Researcher: One lysine on a helix of the target, a glutaredoxin-like protein from Lachancea, meets a leucine, a tryptophan and a glutamate of the starting nanobody.

The target sequence is MLFIRRFHAASALANYAHVNLTLFSKANCGLCDKAKGVLSQVLAEKPYADIGVKIIDIDEPQNKEWWTKYCLDVPVLHIENTKNPGSLSKIFHKLDVDQVKHQVQDSQ

The starting binder is EVQLVESGGGVVQPGGSLRLSCAASGSKMYLWNMSWVRQAPGKGPEWVSSINALGDKTLYADSVKGRFTISRDNSKNTLYLQMNSLRPEDTALYYCAKEYEETGALEYSSQGTLVTVSS

The two are predicted to dock like this:
């Protein structure tokens, strides 16, 4: 059975405007700067350009729950498709352009 | 990488107002904490104001509190500085800069915009 065509067509036509990214970051974090650079590269490409992005500084007092969860793990990226409940995926520590794109595509 | 272009500077009388803009291209400004820095003739750089990536936390140097307002419009990839009640000591070249998390260092990538407050 050959299903190769379905993968190519679905990927090529997608607009990811219903995907939201949340980057958990903190001060004194070089990997967080690199993660922001990776996100900048991804967002510069047209299919990804309309993705919503939020940066959460876990050192802020209102973010103590996130600090408890992620203080040893930042940067952490949450990837979520608002039209696909249960689509949450996470990338920890080090982001890579292809990895982020893959997770965004898989959230569909 | 990030290309920052300041605008809105000019000559204004004391007590006047100006609105500076900083437009980014090649990168999404909303990923970064941003600052305004100024350099008066014969002086070193002076931090003016900062705003976090989300836009919900702002900081001001004492010399500008109550007169200047920093803001950002992340949908337009633009940073603003509203300057009211301008004084001759506000005369300076104004720069926008992004802030690195590792060190807090500010990155400048432009010539700035000149504000001159004089009678």
């Amino acid at each position: 059975m050959l299903f190769i065509r379905r993968f190519h067509a679905a990927s090529a036509l997608a607009n990811y405007a219903h995907v939201n990214l949340t980057l958990f970051s903190k001060a004194n974090c070089g990997l967080c700067d690199k993660a922001k650079g990776v996100l900048s590269q991804v967002l510069a490409e047209k299919p990804y350009a309309d993705i919503g992005v939020k940066i959460i500084d876990i050192d802020e007092p209102q973010n103590k729950e996130w600090w408890t969860k992620y203080c040893l793990d930042v940067p952490v990226l949450h990837i979520e498709n608002t039209k696909n409940p249960g689509s949450l995926s996470k990338i920890f520590h080090k982001l890579d352009v292809d990895q982020v794109k893959h997770q965004v595509q898989d959230s569909q | 990488e990030v290309q920052l272009v300041e605008s809105g500077g000019g000559v204004v009388q004391p007590g006047g107002s100006l609105r500076l803009s900083c437009a980014a291209s090649g990168s999404k400004m909303y990923l970064w904490n941003m600052s305004w820095v100024r350099q008066a003739p014969g002086k070193g750089p002076e931090w003016v104001s900062s705003i976090n990536a989300l836009g919900d936390k702002t900081l001001y140097a004492d010399s500008v509190k109550g007169r200047f307002t920093i803001s950002r419009d992340n949908s337009k990839n633009t940073l603003y500085l509203q300057m009211n009640s301008l004084r001759p000591e506000d005369t300076a070249l104004y720069y926008c800069a992004k802030e690195y998390e590792e060190t807090g260092a500010l990155e400048y990538s432009s010539q700035g915009t000149l504000v001159t407050v004089s009678s």

How should I read the comparisons?

Modeller: Every structure is predicted, and every binding outcome is computed from those structures rather than measured. Each variant is compared with the current lead, the best design so far. Numbering runs sequentially along each chain, with no antibody scheme, which makes that lysine target Lys36.

Researcher: Tell me whether Glu101 to Met with Glu102 to His, in the binder's CDR3 loop, affects binding.

Modeller: It seems to: predicted binding weakens greatly. Binder Glu101 forms a salt bridge with target Lys36 and backbone hydrogen bonds with target Asn28 and Asp33, while binder Glu102 rests against target Gly30. The variant has no reliable placement. Losing the salt bridge may contribute, but the two mutations cannot be separated here.

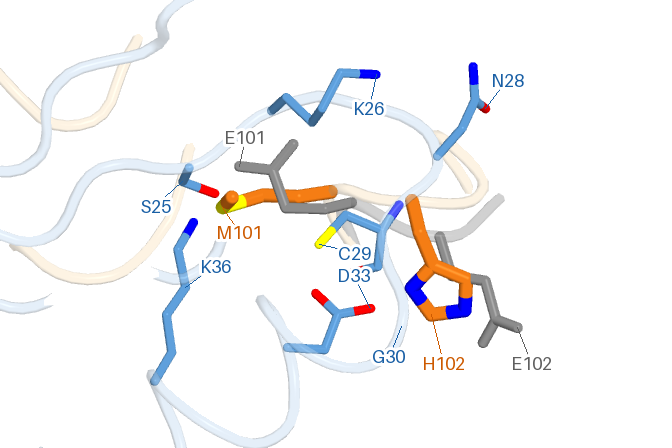
Glu101 to Met and Glu102 to His, overlaid on the earlier pose near target Asn28, Gly30, Asp33 and Lys36, with old side chains gray, new ones orange and target residues blue. Throughout, dashed lines are the polar contacts of just the one model drawn; only those that persist from model to model count as bonds in the text.

Researcher: Give a verdict on Ser27 to Thr in CDR1 with Leu54 to Ser in CDR2: tighter, looser, or the same?

Modeller: Tighter in the prediction, so this becomes the current lead. Binder Thr27 keeps the serine's hydrogen bond to target Ser40. Binder Leu54 only grazes target Lys54 and Ile55, and its replacement grazes just Ile55. Elsewhere, binder Glu101 gains contact with target Ala27. These small shifts don't show which mutation helps.

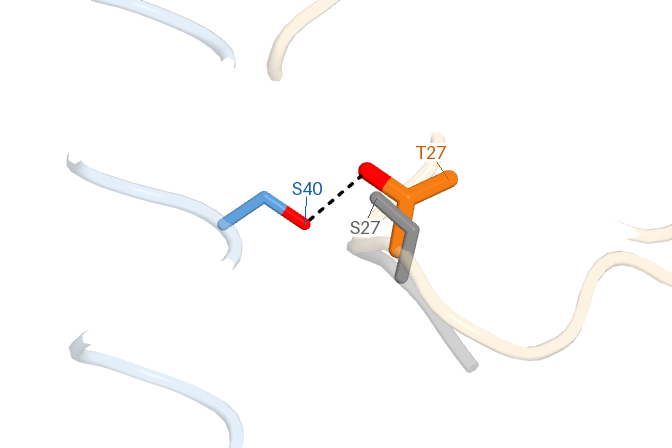
Binder Ser27 to Thr beside target Ser40.

Researcher: What happens to binding in the Lys57 to Arg variant?

Modeller: It likely goes up, and the mutation is carried forward. This CDR2 residue keeps its salt bridge with Glu60 in a target loop and now also lies against that glutamate. Arginine's broad, flat charged group may offer a better fit, even though binder Asp56 now brings a like charge near target Glu60.

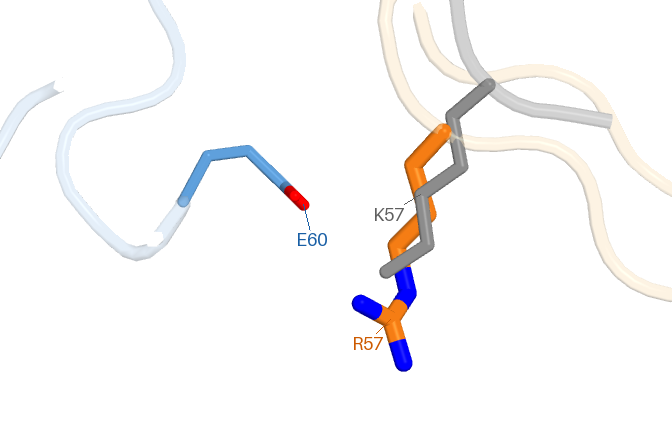
Binder Lys57 to Arg beside target Glu60.

Researcher: Would you expect Glu101 to Lys to loosen the binder's hold?

Modeller: Yes, the predicted hold loosens sharply. The glutamate touches target Ala27 and Asp33 and pairs with target Lys36, whereas the lysine variant finds no dependable position. Reversing the charge probably turns attraction to that target lysine into repulsion.

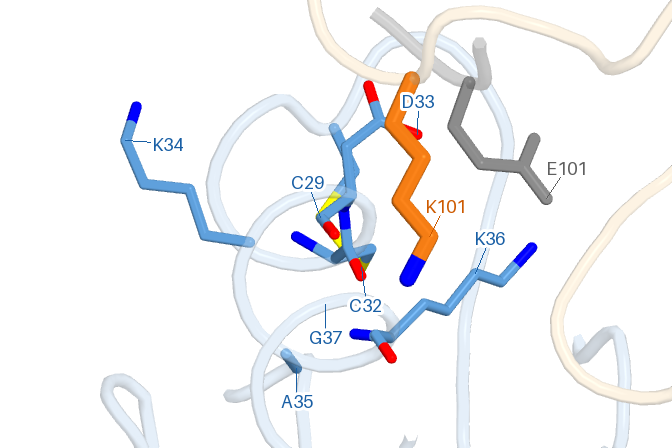
Binder Glu101 to Lys, overlaid on the earlier pose near target Asp33 and Lys36.

Researcher: Tell me whether Leu31 to Phe, in CDR1, affects binding.

Modeller: It appears to: modelled binding is far weaker. Binder Leu31 nestles against Leu39 and Ser40 on the target helix and makes a backbone hydrogen bond with target Lys36. With phenylalanine, the complex is uncertain. Both side chains are hydrophobic, so the larger, flat ring may simply be a poor shape for this spot.

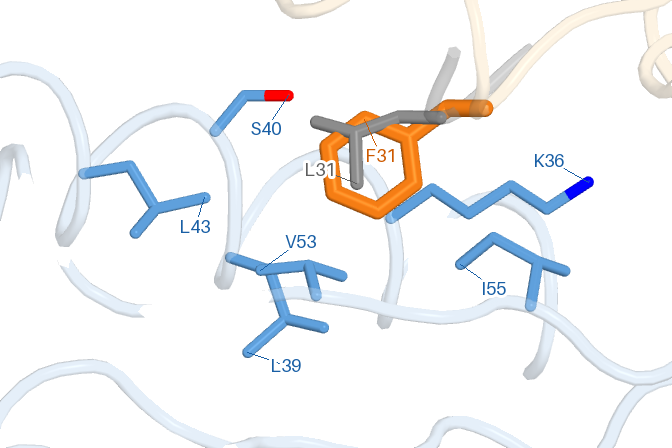
Binder Leu31 to Phe among target Lys36, Leu39, Ser40 and Val53.

Researcher: What is your verdict on Asp56 to Ser with Tyr100 to Val?

Modeller: Much looser, as computed. Binder Asp56 hydrogen bonds to target Gln62 while sitting near the like charge of target Glu60, and binder Tyr100 leans on target Asp33. No convincing arrangement emerges for the variant. Any relief from removing the charge seems outweighed, though neither mutation can be blamed individually.

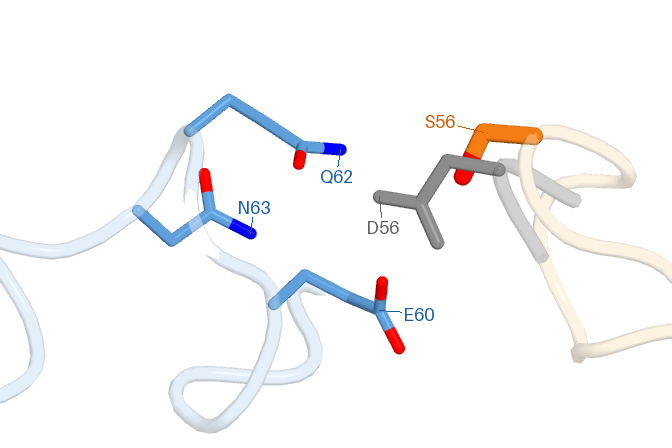
Binder Asp56 to Ser, overlaid on the earlier pose near target Glu60, Gln62 and Asn63.

Researcher: What happens with the binder's Asn33 to Leu?

Modeller: Binding likely drops steeply. This CDR1 asparagine only brushes target Lys36, yet the leucine variant cannot be placed reliably. The contacts don't explain so large a loss. The polar side chain might help maintain the shape of the binder's own loops.

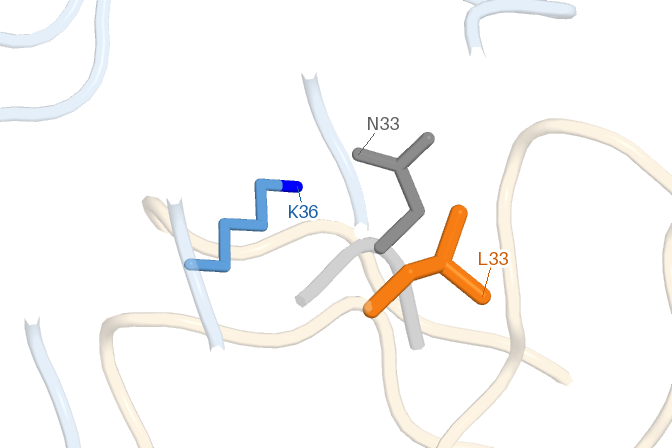
Binder Asn33 to Leu beside target Lys36.

Researcher: Would you expect Tyr100 to Asn to loosen the hold?

Modeller: Yes, it is predicted to loosen a great deal. The CDR3 tyrosine lies against Asp33 on the target helix, and with asparagine the binder's position is unresolved. This single mutation suggests that the large ring supplies a surface that a short amide cannot replace.

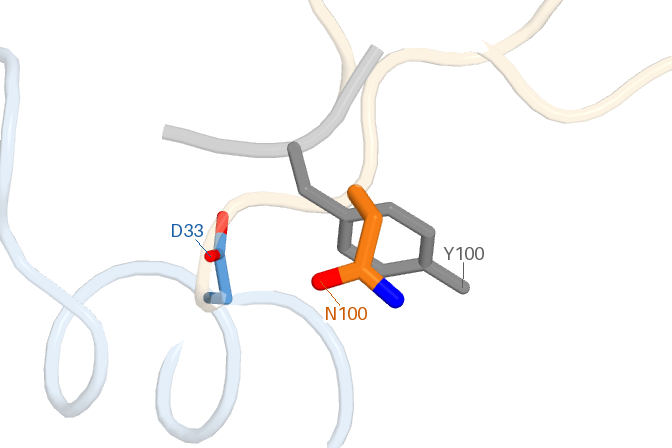
Binder Tyr100 to Asn, overlaid on the earlier pose beside target Asp33.

Researcher: Tell me whether Leu31 to Val with Ala53 to Asn changes binding.

Modeller: It seems to: computed binding is much weaker. In the current lead, binder Leu31 meets target Leu39 and Ser40, and binder Ala53 meets Ile55 on a target strand. The variant gives no trustworthy complex. Valine may be too short, or asparagine too large and polar beside the isoleucine, or both.

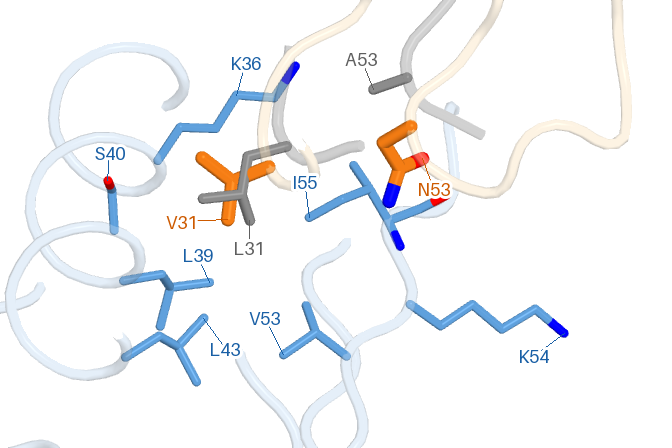
Binder Leu31 to Val and Ala53 to Asn near target Leu39, Ser40 and Ile55.

Researcher: Give a verdict on Ser54 to Asn: tighter, looser, or the same?

Modeller: Looser, by prediction, so serine stays. Binder Ser54 skims target Ile55, Ile56 and Asp57. Asparagine adds a hydrogen bond to the backbone of target Ile55, and binder Tyr30 gains contact with target Leu43, but binder Asp56 loses its bond to target Gln62. The larger side chain may shift the loop enough to cost more than the new bond provides.

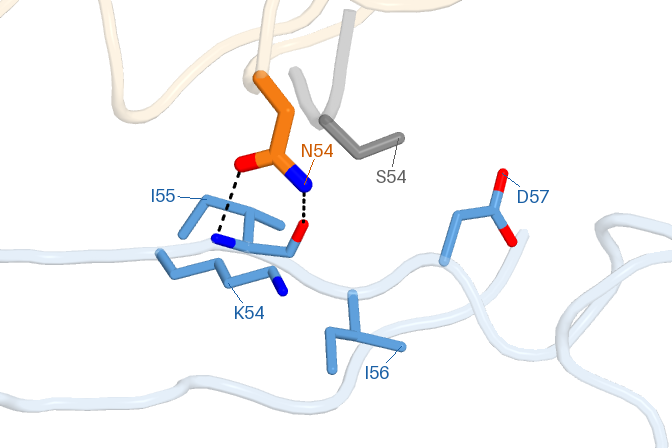
Binder Ser54 to Asn alongside target Ile55, Ile56 and Asp57.

Researcher: What happens to binding in the Leu31 to Tyr variant?

Modeller: It likely falls a long way. Leucine's fit against target Leu39 and Ser40 gives way to an uncertain placement. As with phenylalanine, an aromatic ring seems ill suited to this part of the helix, and adding a hydroxyl does not rescue it.

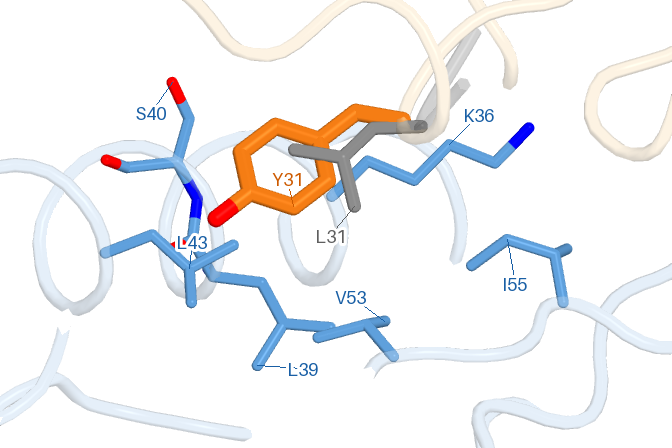
Binder Leu31 to Tyr, overlaid on the earlier pose near target Lys36, Leu39 and Ser40.

Researcher: Would you expect Glu102 to Phe to loosen the hold?

Modeller: Yes, the modelled hold is far looser. Binder Glu102 touches target Gly30 and makes a backbone hydrogen bond with target Asp33, despite their like charges. Phenylalanine removes that charge, but the binder has no clear position. A bulky hydrophobic ring may disturb how CDR3 sits on this polar patch.

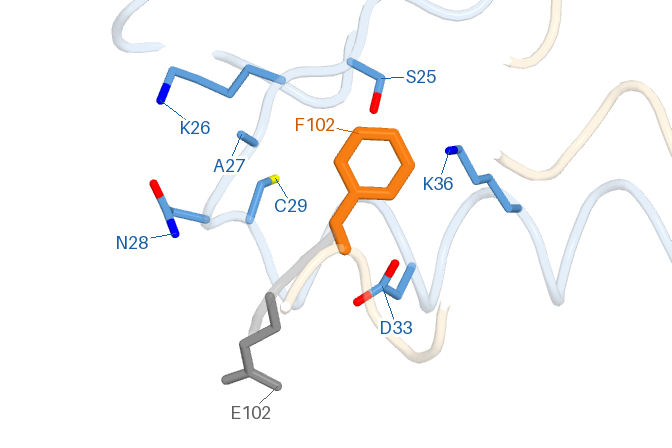
Binder Glu102 to Phe, overlaid on the earlier pose near target Asn28, Cys29 and Asp33.

Researcher: Tell me whether Asn52 to Arg, in CDR2, affects binding.

Modeller: It seems to: predicted binding improves, making this the current lead. The asparagine lightly touches target Asp57 and Glu60, and arginine only grazes Asp57, so the benefit looks indirect. Binder Leu31 gains contact with target Lys36, binder Trp32 with target Asp33, and binder Ser54 hydrogen bonds to the backbone of target Ile55. Binder Asp56 is no longer near the like charge of target Glu60, but loses its bond to target Gln62, and binder Arg57 retains only its salt bridge to Glu60.

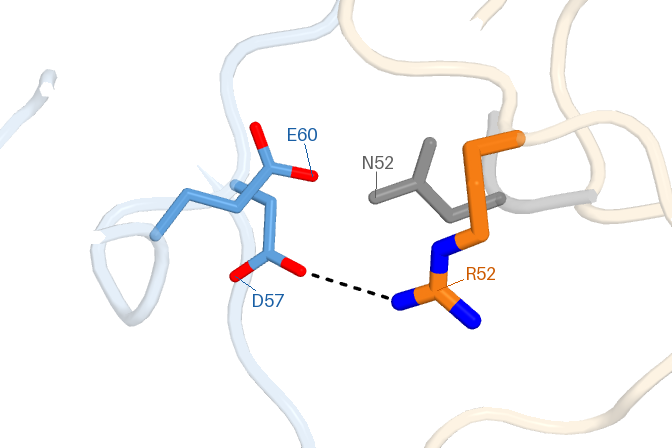
Binder Asn52 to Arg near target Asp57 and Glu60.

Researcher: Is Leu31 to Gln with Glu101 to Asp tighter, looser, or the same?

Modeller: Far looser in the prediction. Binder Leu31 now fits against target Lys36, Leu39, Ser40 and Val53, while binder Glu101 pairs with that same lysine. The variant lacks a reliable bound arrangement. A polar amide in a largely hydrophobic spot and a shortened acid could each contribute.

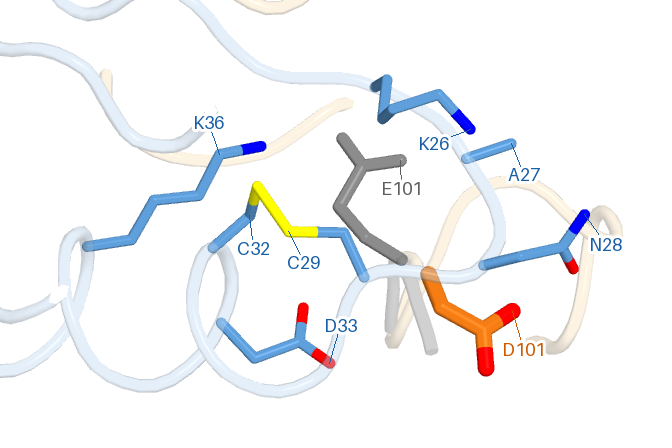
Binder Glu101 to Asp, overlaid on the earlier pose near target Asn28, Asp33 and Lys36.

Researcher: What happens when Trp32 to Tyr accompanies Glu101 to Asp?

Modeller: Binding likely goes down sharply. Binder Trp32 in CDR1 and Glu101 in CDR3 both contact target Asp33 and Lys36, and changing both leaves the complex in doubt. Two smaller side chains may cover that helix face poorly, but the tryptophan's share is not isolated.

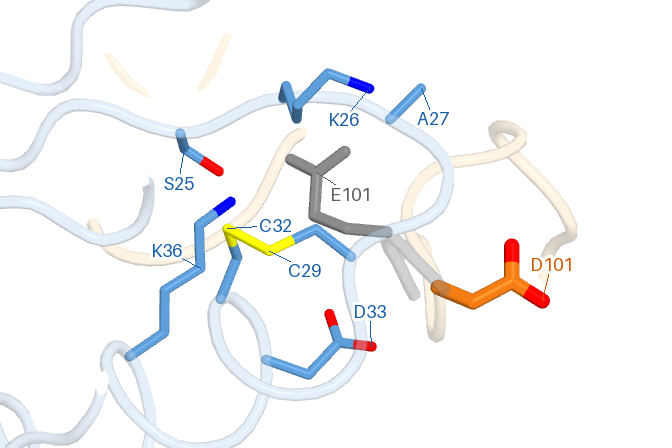
Binder Glu101 to Asp, overlaid on the earlier pose near target Cys32, Asp33 and Lys36.

Researcher: Would you expect Lys28 to Tyr with Ser54 to Arg to loosen the hold?

Modeller: Yes, it is expected to loosen greatly. Binder Lys28 lies against target Leu43. Binder Ser54 now hydrogen bonds to target Glu60 and the backbone of target Ile55 and Asp57, and touches Ile56 between them. The variant cannot be positioned with confidence. Arginine may be too large for serine's place, although the tyrosine could also be responsible.

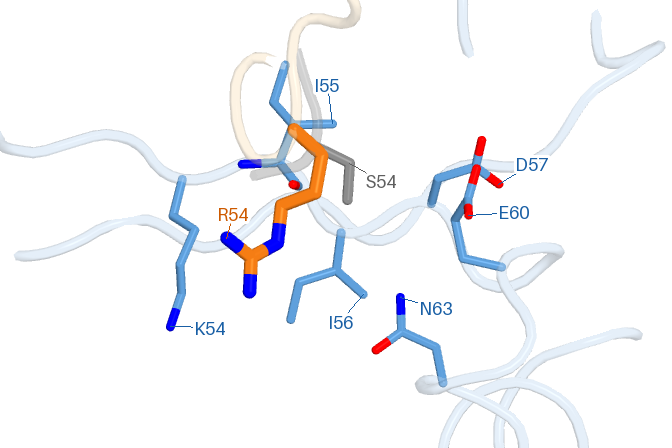
Binder Ser54 to Arg near target Ile55, Ile56, Asp57 and Glu60.

Researcher: Give a verdict on Glu101 to Asp alone.

Modeller: Much looser, as modelled. Aspartate keeps the backbone hydrogen bonds with target Asn28 and Asp33 and the salt bridge with target Lys36. However, it loses glutamate's snug contact with target Asp33 and puts its own negative charge close to that residue. Glutamate's extra carbon probably lets it reach the lysine while avoiding the neighbouring acid.

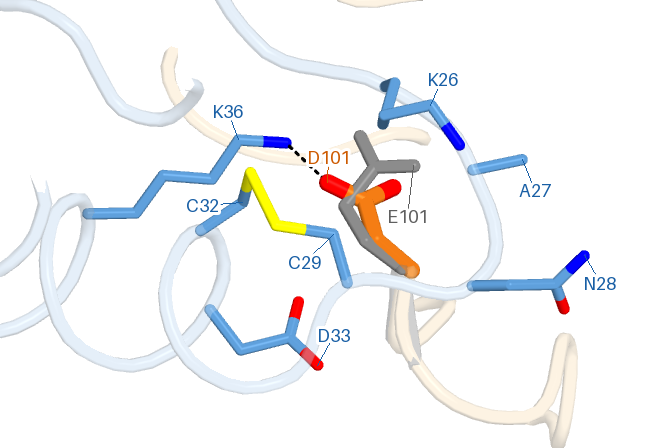
Binder Glu101 to Asp among target Asn28, Asp33 and Lys36.

Researcher: Which design comes out best overall?

Modeller: The one carrying Ser27 to Thr, Asn52 to Arg, Leu54 to Ser and Lys57 to Arg. It is predicted to bind far better than the start, and its interface is modelled with confidence.

Its sequence is EVQLVESGGGVVQPGGSLRLSCAASGTKMYLWNMSWVRQAPGKGPEWVSSIRASGDRTLYADSVKGRFTISRDNSKNTLYLQMNSLRPEDTALYYCAKEYEETGALEYSSQGTLVTVSS

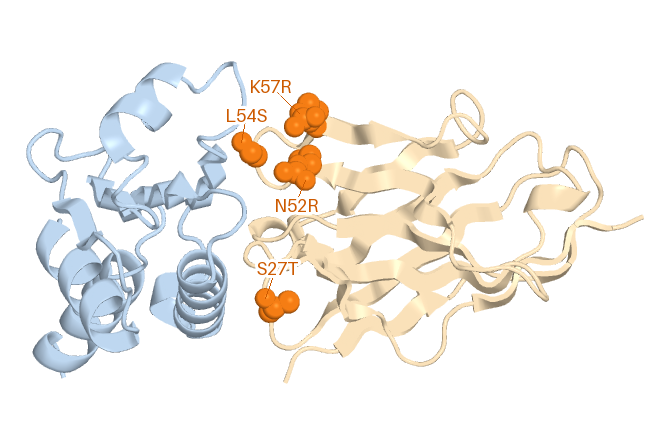
The whole final complex, with the target pale blue, the binder pale orange and side chains that differ from the start as orange spheres.

Researcher: What does this target want from a binder?

Modeller: Along the target helix, the predictions favor leucine at binder position 31, fitting against target Lys36, Leu39 and Ser40, and glutamate at 101, where both charge and length appear to matter. They also favor keeping binder Tyr100 and Glu102 beside target Asp33, and binder Asn33 despite its faint contact. Binder Trp32 covers the same helix, though it is never changed alone.

Along the target strand and the loop after it, they favor a small polar serine at binder position 54, arginine at 57 to pair with target Glu60, and arginine at 52, which seems to act indirectly.

They argue against aromatic rings at binder position 31, a shorter acid or a positive charge at 101, phenylalanine at 102, leucine at 33, and asparagine at 54 or 100.